# Nanobody edits against SdpR

The target is the bacterial transcriptional repressor SdpR.

Target sequence: MDESTLMRIAKAIADPTRFAILKAIASREEISCGQLAELFPIAQATVSHHLNVLMNAGLVEMRKQGQHHYFRLQRKAVRLFGEWLLRSLAAEAPDTQATSAHVSRENIPSEGG

Starting nanobody, numbered sequentially along the chain: DVQLQESGGGSVQAGGSLTLSCTASGLTLFVILMGWYRQAPGKERELIATITAKGSAEYKDSVQGRFIITRDNTGDNTKSTVTLQMNRLKPEDTAVYYCNTYDILLTRNTWGQGTRVTVSS

Co-folded model of the target and the binder:
Amino acid sequence: MDESTLMRIAKAIADPTRFAILKAIASREEISCGQLAELFPIAQATVSHHLNVLMNAGLVEMRKQGQHHYFRLQRKAVRLFGEWLLRSLAAEAPDTQATSAHVSRENIPSEGG
Amino acid sequence: DVQLQESGGGSVQAGGSLTLSCTASGLTLFVILMGWYRQAPGKERELIATITAKGSAEYKDSVQGRFIITRDNTGDNTKSTVTLQMNRLKPEDTAVYYCNTYDILLTRNTWGQGTRVTVSS
């Protein structure tokens, strides 16, 4: 997975409404735009916009059956992004070399609550 | 946070009707489902009816055709009243009934305090 794809995924999930739609898609094998629009108090055109962004990021795949469009989560893409995120941000800090240049102090891990 | 207030429980003879009401406040667009669960003595809590923001309802088979769930939202969708009309009640419907909301963004259920329904033969 290249850098531009990773950044598109990050941008795609940063919107709370779009992330909630992605979670609704993930909760089923497949779901239609109409079914998604029934879950949320938002217009179907707004749902369609979010679906396009998710598809452009490679998080959602569309399958056409007749006049119906069905959407499913691309679970491999989610797994690869999550692995990249953990590798990038959850690695141990390389503070032993920095500590040798300064008086010892506590490491400052980002332990968010 | 979502706040739930339930009302409408009580005792009725078999064949009778009751209406349960649940007023929810603090709703967001992420609260995609409201519904009713029930728990009979010695049994697990079971889902009996759900309703979406747009009013699509689903029912457990054992109550289908007897129970009707409806939902009335405020214009800004921060408050909602969900009603369960229970008809042709049977002794097997005796349970504590719980209103429920599901927030998909937070993966969070919110529960009412429980409303006792007793159906005597």
């Amino acid at each position: 997975m290249d850098e531009s794809t990773l950044m598109r995924i990050a941008k795609a999930i940063a919107d709370p409404t779009r992330f909630a739609i992605l979670k609704a898609i993930a909760s089923r094998e497949e779901i239609s735009c109409g079914q998604l629009a029934e879950l949320f108090p938002i217009a179907q055109a707004t749902v369609s916009h979010h679906l396009n962004v998710l598809m452009n990021a490679g998080l959602v795949e569309m399958r056409k059956q007749g006049q119906h469009h069905y959407f499913r989560l691309q679970r491999k893409a989610v797994r690869l992004f999550g692995e990249w995120l953990l590798r990038s941000l959850a690695a141990e800090a390389p503070d032993t070399q920095a500590t040798s240049a300064h008086v010892s102090r506590e490491n400052i891990p980002s332990e968010g609550g | 946070d979502v706040q739930l207030q339930e009302s409408g429980g009580g005792s009725v003879q078999a064949g009778g009707s009751l209406t349960l009401s649940c007023t929810a406040s603090g709703l967001t667009l992420f609260v995609i489902l409201m519904g009713w669960y029930r728990q009979a003595p010695g049994k697990e809590r079971e889902l009996i009816a759900t309703i979406t923001a747009k009013g699509s309802a689903e029912y457990k088979d054992s109550v289908q055709g007897r129970f009707i769930i409806t939902r009335d939202n405020t214009g800004d969708n921060t408050k909602s009243t969900v009603t369960l009309q229970m008809n042709r009640l049977k002794p097997e419907d005796t349970a504590v009934y719980y209103c429920n909301t599901y927030d998909i963004l937070l993966t969070r259920n919110t529960w009412g305090q429980g409303t006792r329904v007793t159906v005597s033969s």

All structures here are computer models, and the effects on binding are predicted from them rather than measured.

## CDR2 and CDR1 at target L39 to P41

The first mutant, A53F in CDR2, is predicted to improve binding and becomes the working design. Both side chains rest against target P41, and binder K54 gains a backbone-to-backbone hydrogen bond with target E38. The ring probably covers the proline better than a methyl group can.

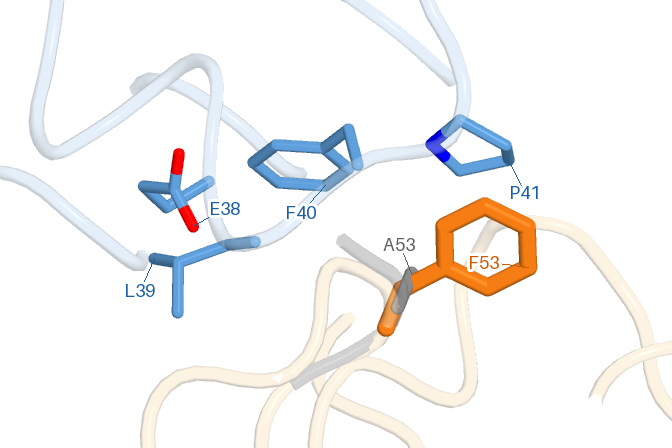
A53F beside target E38, L39, F40 and P41, with the old side chain gray, the new one orange and target residues blue. Dashes in these pictures mark polar contacts in a single prediction; only those that persist from model to model count as bonds in the text.

I32V in CDR1 leaves predicted binding about the same and is not kept. Valine reaches target L39 and F40 just as isoleucine does, so the extra carbon seems dispensable.

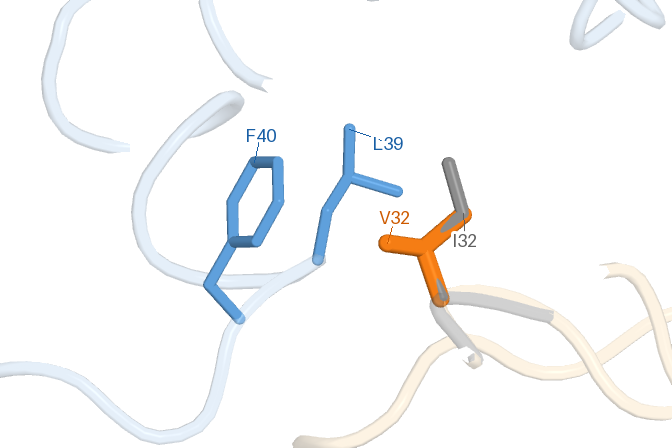
I32V near target L39 and F40, with the old binder laid onto the new pose.

## CDR3 and CDR1 along the target's P16 to K23 helix

With L105Y in CDR3, predicted binding is weaker, so leucine stays. Tyrosine retains the contact with target P16 and the backbone hydrogen bond to K23, and adds F19. The contacts don't explain the setback, though a hydroxyl may be unwelcome on this nonpolar patch.

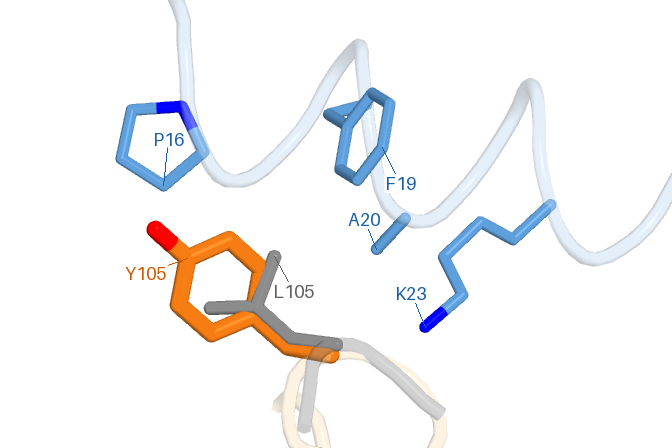
L105Y with target P16, F19, A20 and K23.

L29K in CDR1 ranks better and is carried forward. Like leucine, lysine lies against target P41, but it also hydrogen-bonds to T17. A long carbon chain with a polar tip appears to serve both neighbors.

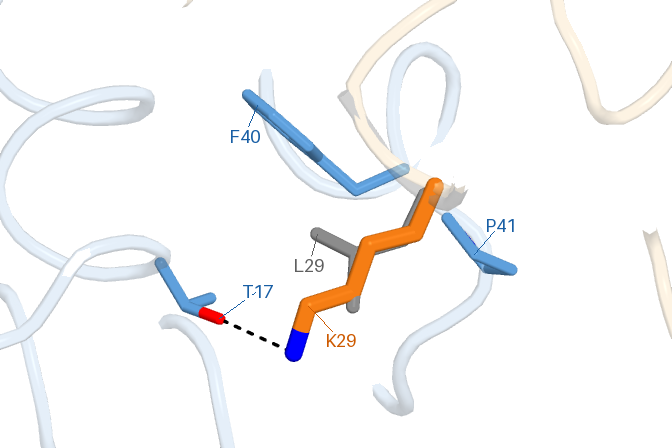
L29K with target T17, F40 and P41.

## CDR1 and CDR2 around target E38

Together, F30H, L33F, K54I and S56A are predicted to impair binding severely, and the mutant is dropped. It cannot be placed reliably on the target. In the working design, F30 covers target P16, T17 and A20, L33 grazes L39, K54 hydrogen-bonds to the backbone of A37 and I42, and S56 bonds to E38. Isoleucine and alanine cannot make those side-chain bonds, but no single edit can be blamed.

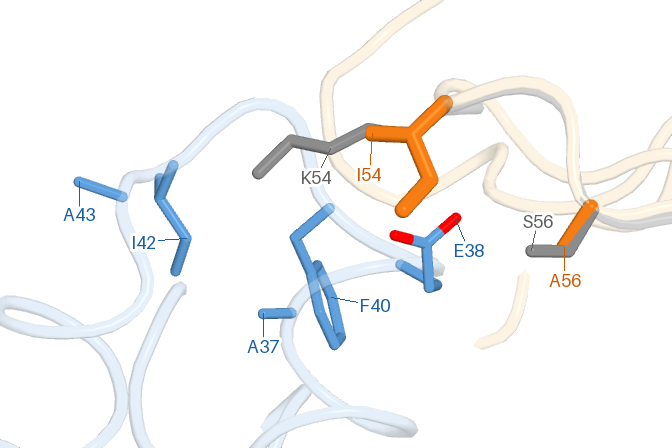
K54I and S56A laid onto the earlier pose, near target A37, E38 and I42.

Combining I32G, L33Y and F53Y has a positive predicted effect, giving a new working design. Glycine gives up the packing on target F40 and only brushes L39. Y33 now sits against L39 and hydrogen-bonds to target R28, while Y53 spans L39, F40 and P41 and bonds backbone-to-backbone with E38.

Nearby, binder F30 reaches target F40, T52 gains a hydrogen bond to E38, and S56 bonds to E38 through backbone instead. Binder I104 loses its packing on target K23. Shrinking position 32 may make room for the rings, though the credit belongs to the set.

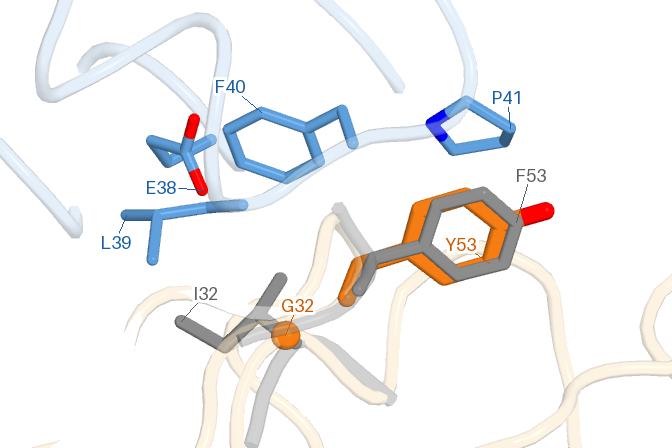
F53Y and I32G with target E38, L39, F40 and P41.

## CDR1 and CDR3 on the helical face

The mutant with F30Y, Y33K and T107N ranks far worse and is discarded. Y30 keeps phenylalanine's contacts and adds a hydrogen bond to target T17, and N107 preserves the bond to K23. K33 still touches target L39 but loses the bond to R28, and binder I104 slips off target A24. A positive charge near R28 is a plausible problem, although it is not tested alone.

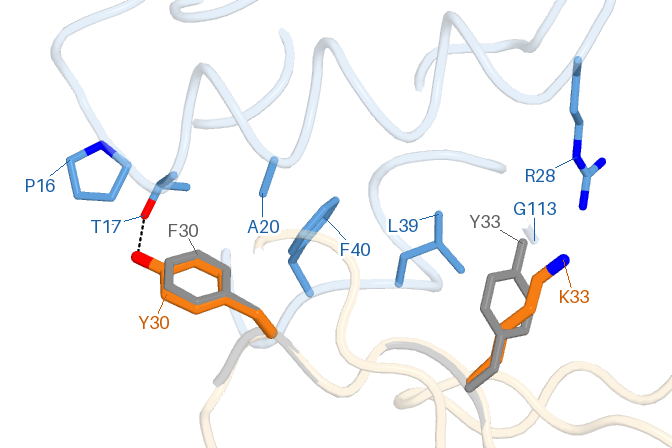
F30Y and Y33K with target P16, T17, A20, R28, L39 and F40.

Predicted binding also weakens with F30W, G55R, S56G and L105M, so none is kept. W30 touches the same target residues as phenylalanine, and R55, like the glycine before it, hardly reaches E38. G56 keeps the backbone bond to target E38 but loses the packing, while M105 trades target F19 for P16. These modest changes point to no clear cause.

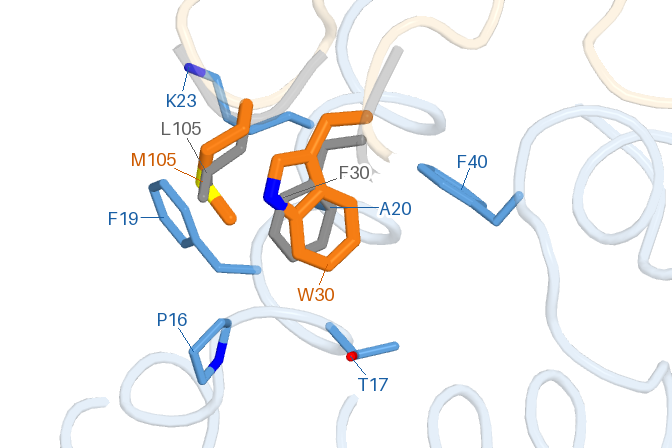
F30W and L105M with target P16, T17, F19, A20, K23 and F40.

The CDR3 set L105F, L106W, T107S and N109D is predicted to improve binding, and all four edits join the working design. F105 adds target P16 to leucine's contacts with F19 and A20, keeping the backbone bond to K23. S107 bonds to K23 as threonine did, and binder I104 packs against that lysine again. Position 106 only skims K23 and position 109 has no consistent contact, before or after.

A ring without tyrosine's hydroxyl may suit position 105, but the other edits and the changed background make that uncertain.

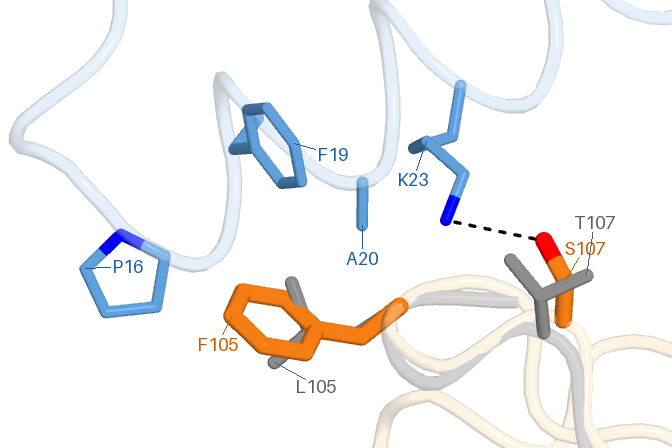
L105F and T107S with target P16, F19, A20 and K23.

## Around target F40 and P41

For K29L, Y53V and R108E together, the predicted effect is strongly negative, and the working design stands. L29 still meets target P41 but cannot bond to T17. V53 keeps touching L39, F40 and P41 but loses the backbone bond to E38, and binder F30 leaves target F40. Position 108 makes no lasting contact either way. Reversing the helpful L29K edit probably accounts for part of the loss.

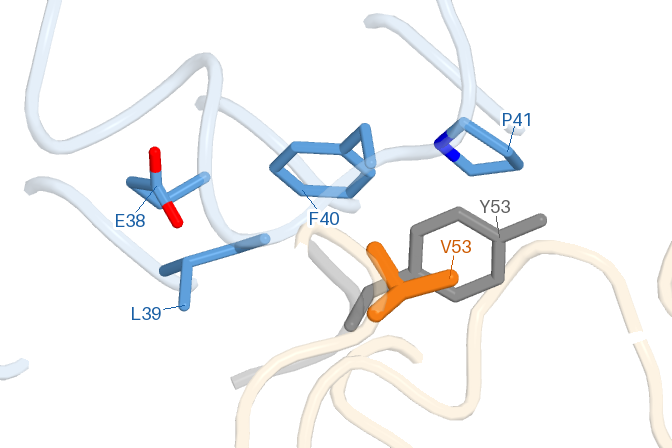
Y53V with target E38, L39, F40 and P41.

F30N on its own ranks worse and is set aside. Phenylalanine lies across target P16, T17, A20 and F40, whereas asparagine makes only glancing contact with A20 and F40. A small polar group seems unable to cover this mostly nonpolar surface.

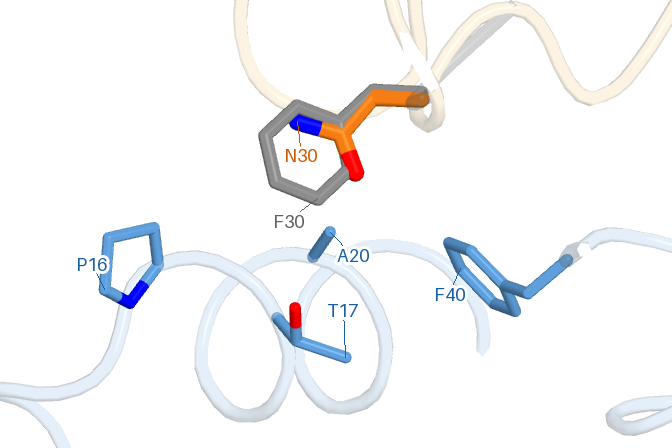
F30N with target P16, T17, A20 and F40.

## CDR3 at target K23

S107F is predicted to impair binding, so serine remains. The hydrogen bond to target K23 gives way to simple packing, and binder F105 loses target A20. The ring likely costs a polar partner for the lysine while nudging the loop.

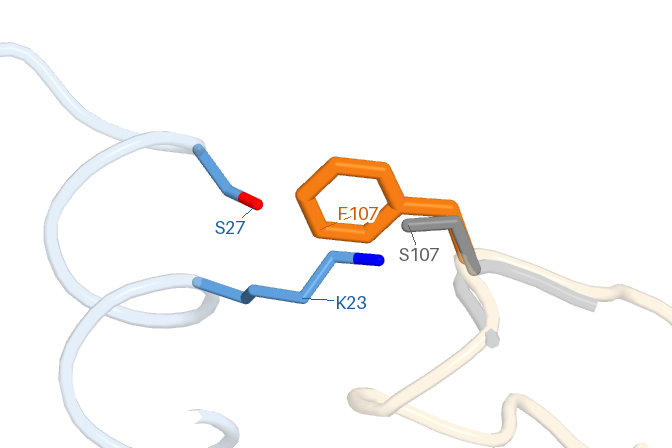
S107F with target K23 and S27.

## The target's A37 to I42 stretch and its neighbors

With K54I, S56Y and S107N, predicted binding is much weaker, and the edits are rejected. No trustworthy pose emerges. The original residues supply K54's bonds to the target backbone at A37 and I42, S56's packing on E38, and S107's bond to K23. Lysine's amine can donate to backbone carbonyls and isoleucine's side chain cannot, which makes K54I a suspect again.

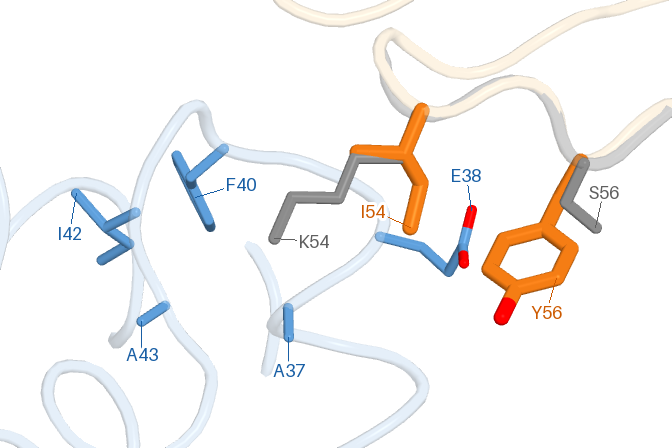
K54I and S56Y laid onto the earlier pose, near target A37, E38 and I42.

The single edit F30R ranks far worse and is not retained. The model finds no dependable placement for this mutant. Arginine would presumably put a charge into the patch of target P16, T17, A20 and F40 that phenylalanine covers.

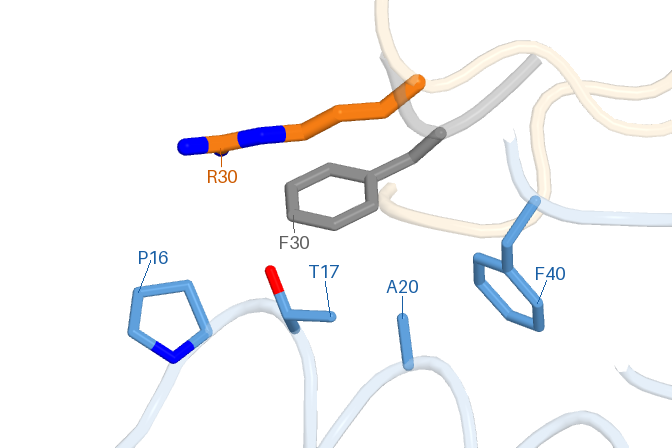
F30R with target P16, T17, A20 and F40.

G32W, Y53W and K54W together have a large negative predicted effect and are left out. Here too the pose is uncertain. The tryptophans replace a glycine close to target L39, the tyrosine over L39 to P41, and the lysine that bonds to the A37 and I42 backbone. Crowding and lost hydrogen bonds could both contribute.

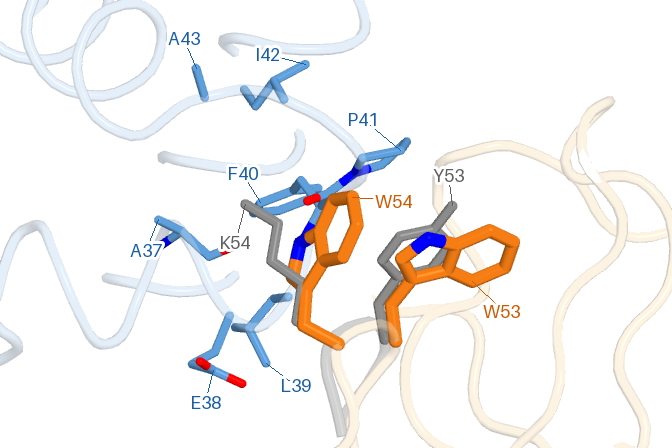
K54W and Y53W laid onto the earlier pose, near target A37, E38, L39, F40, P41 and I42.

S56L makes no real difference to predicted binding, and serine is kept. Both residues lean on target E38, suggesting that the hydroxyl matters little in this design.

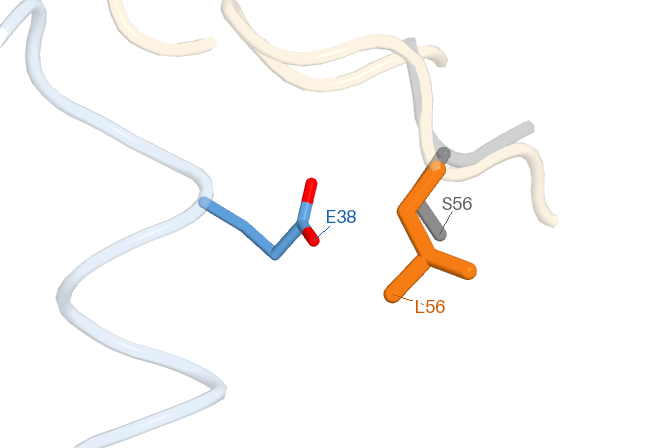
S56L beside target E38.

## The whole interface

The best design is the one completed by the L105F, L106W, T107S and N109D set, and it also carries L29K, I32G, L33Y and A53Y relative to the start. Its predicted binding is far stronger than the starting nanobody's, with a confidently modelled interface.

Final sequence: DVQLQESGGGSVQAGGSLTLSCTASGLTKFVGYMGWYRQAPGKERELIATITYKGSAEYKDSVQGRFIITRDNTGDNTKSTVTLQMNRLKPEDTAVYYCNTYDIFWSRDTWGQGTRVTVSS

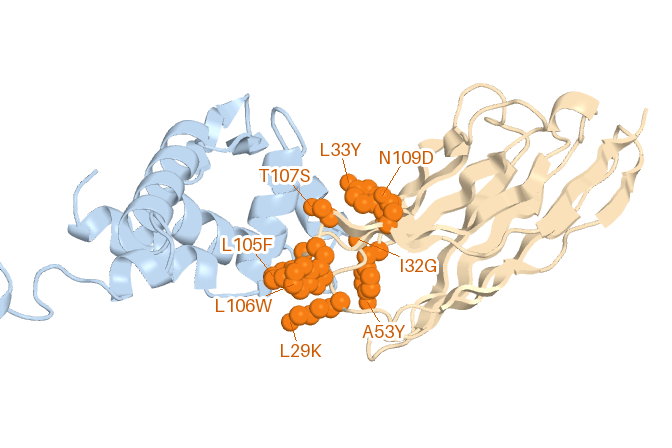
The final complex, with the target pale blue, the binder pale orange and the side chains that differ from the start as orange spheres.

The predictions favor nonpolar cover for the target's P16, F19, A20, L39, F40 and P41. The binder provides it through phenylalanines at 30 and 105, isoleucine at 104 and tyrosine at 53. F30 has the most direct support, since single edits to asparagine or arginine both rank worse.

Around that core, the predictions favor hydrogen-bonding partners: binder K29 for target T17, Y33 for R28, T52 for E38, K54 for the A37 and I42 backbone, and serine or threonine at 107 for K23. The case for Y33 and K54 rests on combined edits, and T52 and I104 are never varied. Position 32 can be small, and position 56 tolerates leucine.

The models argue against a small polar or charged residue at 30, tyrosine at 105 and phenylalanine at 107. Replacing K54 also looks risky, as every mutant that does so loses its reliable pose.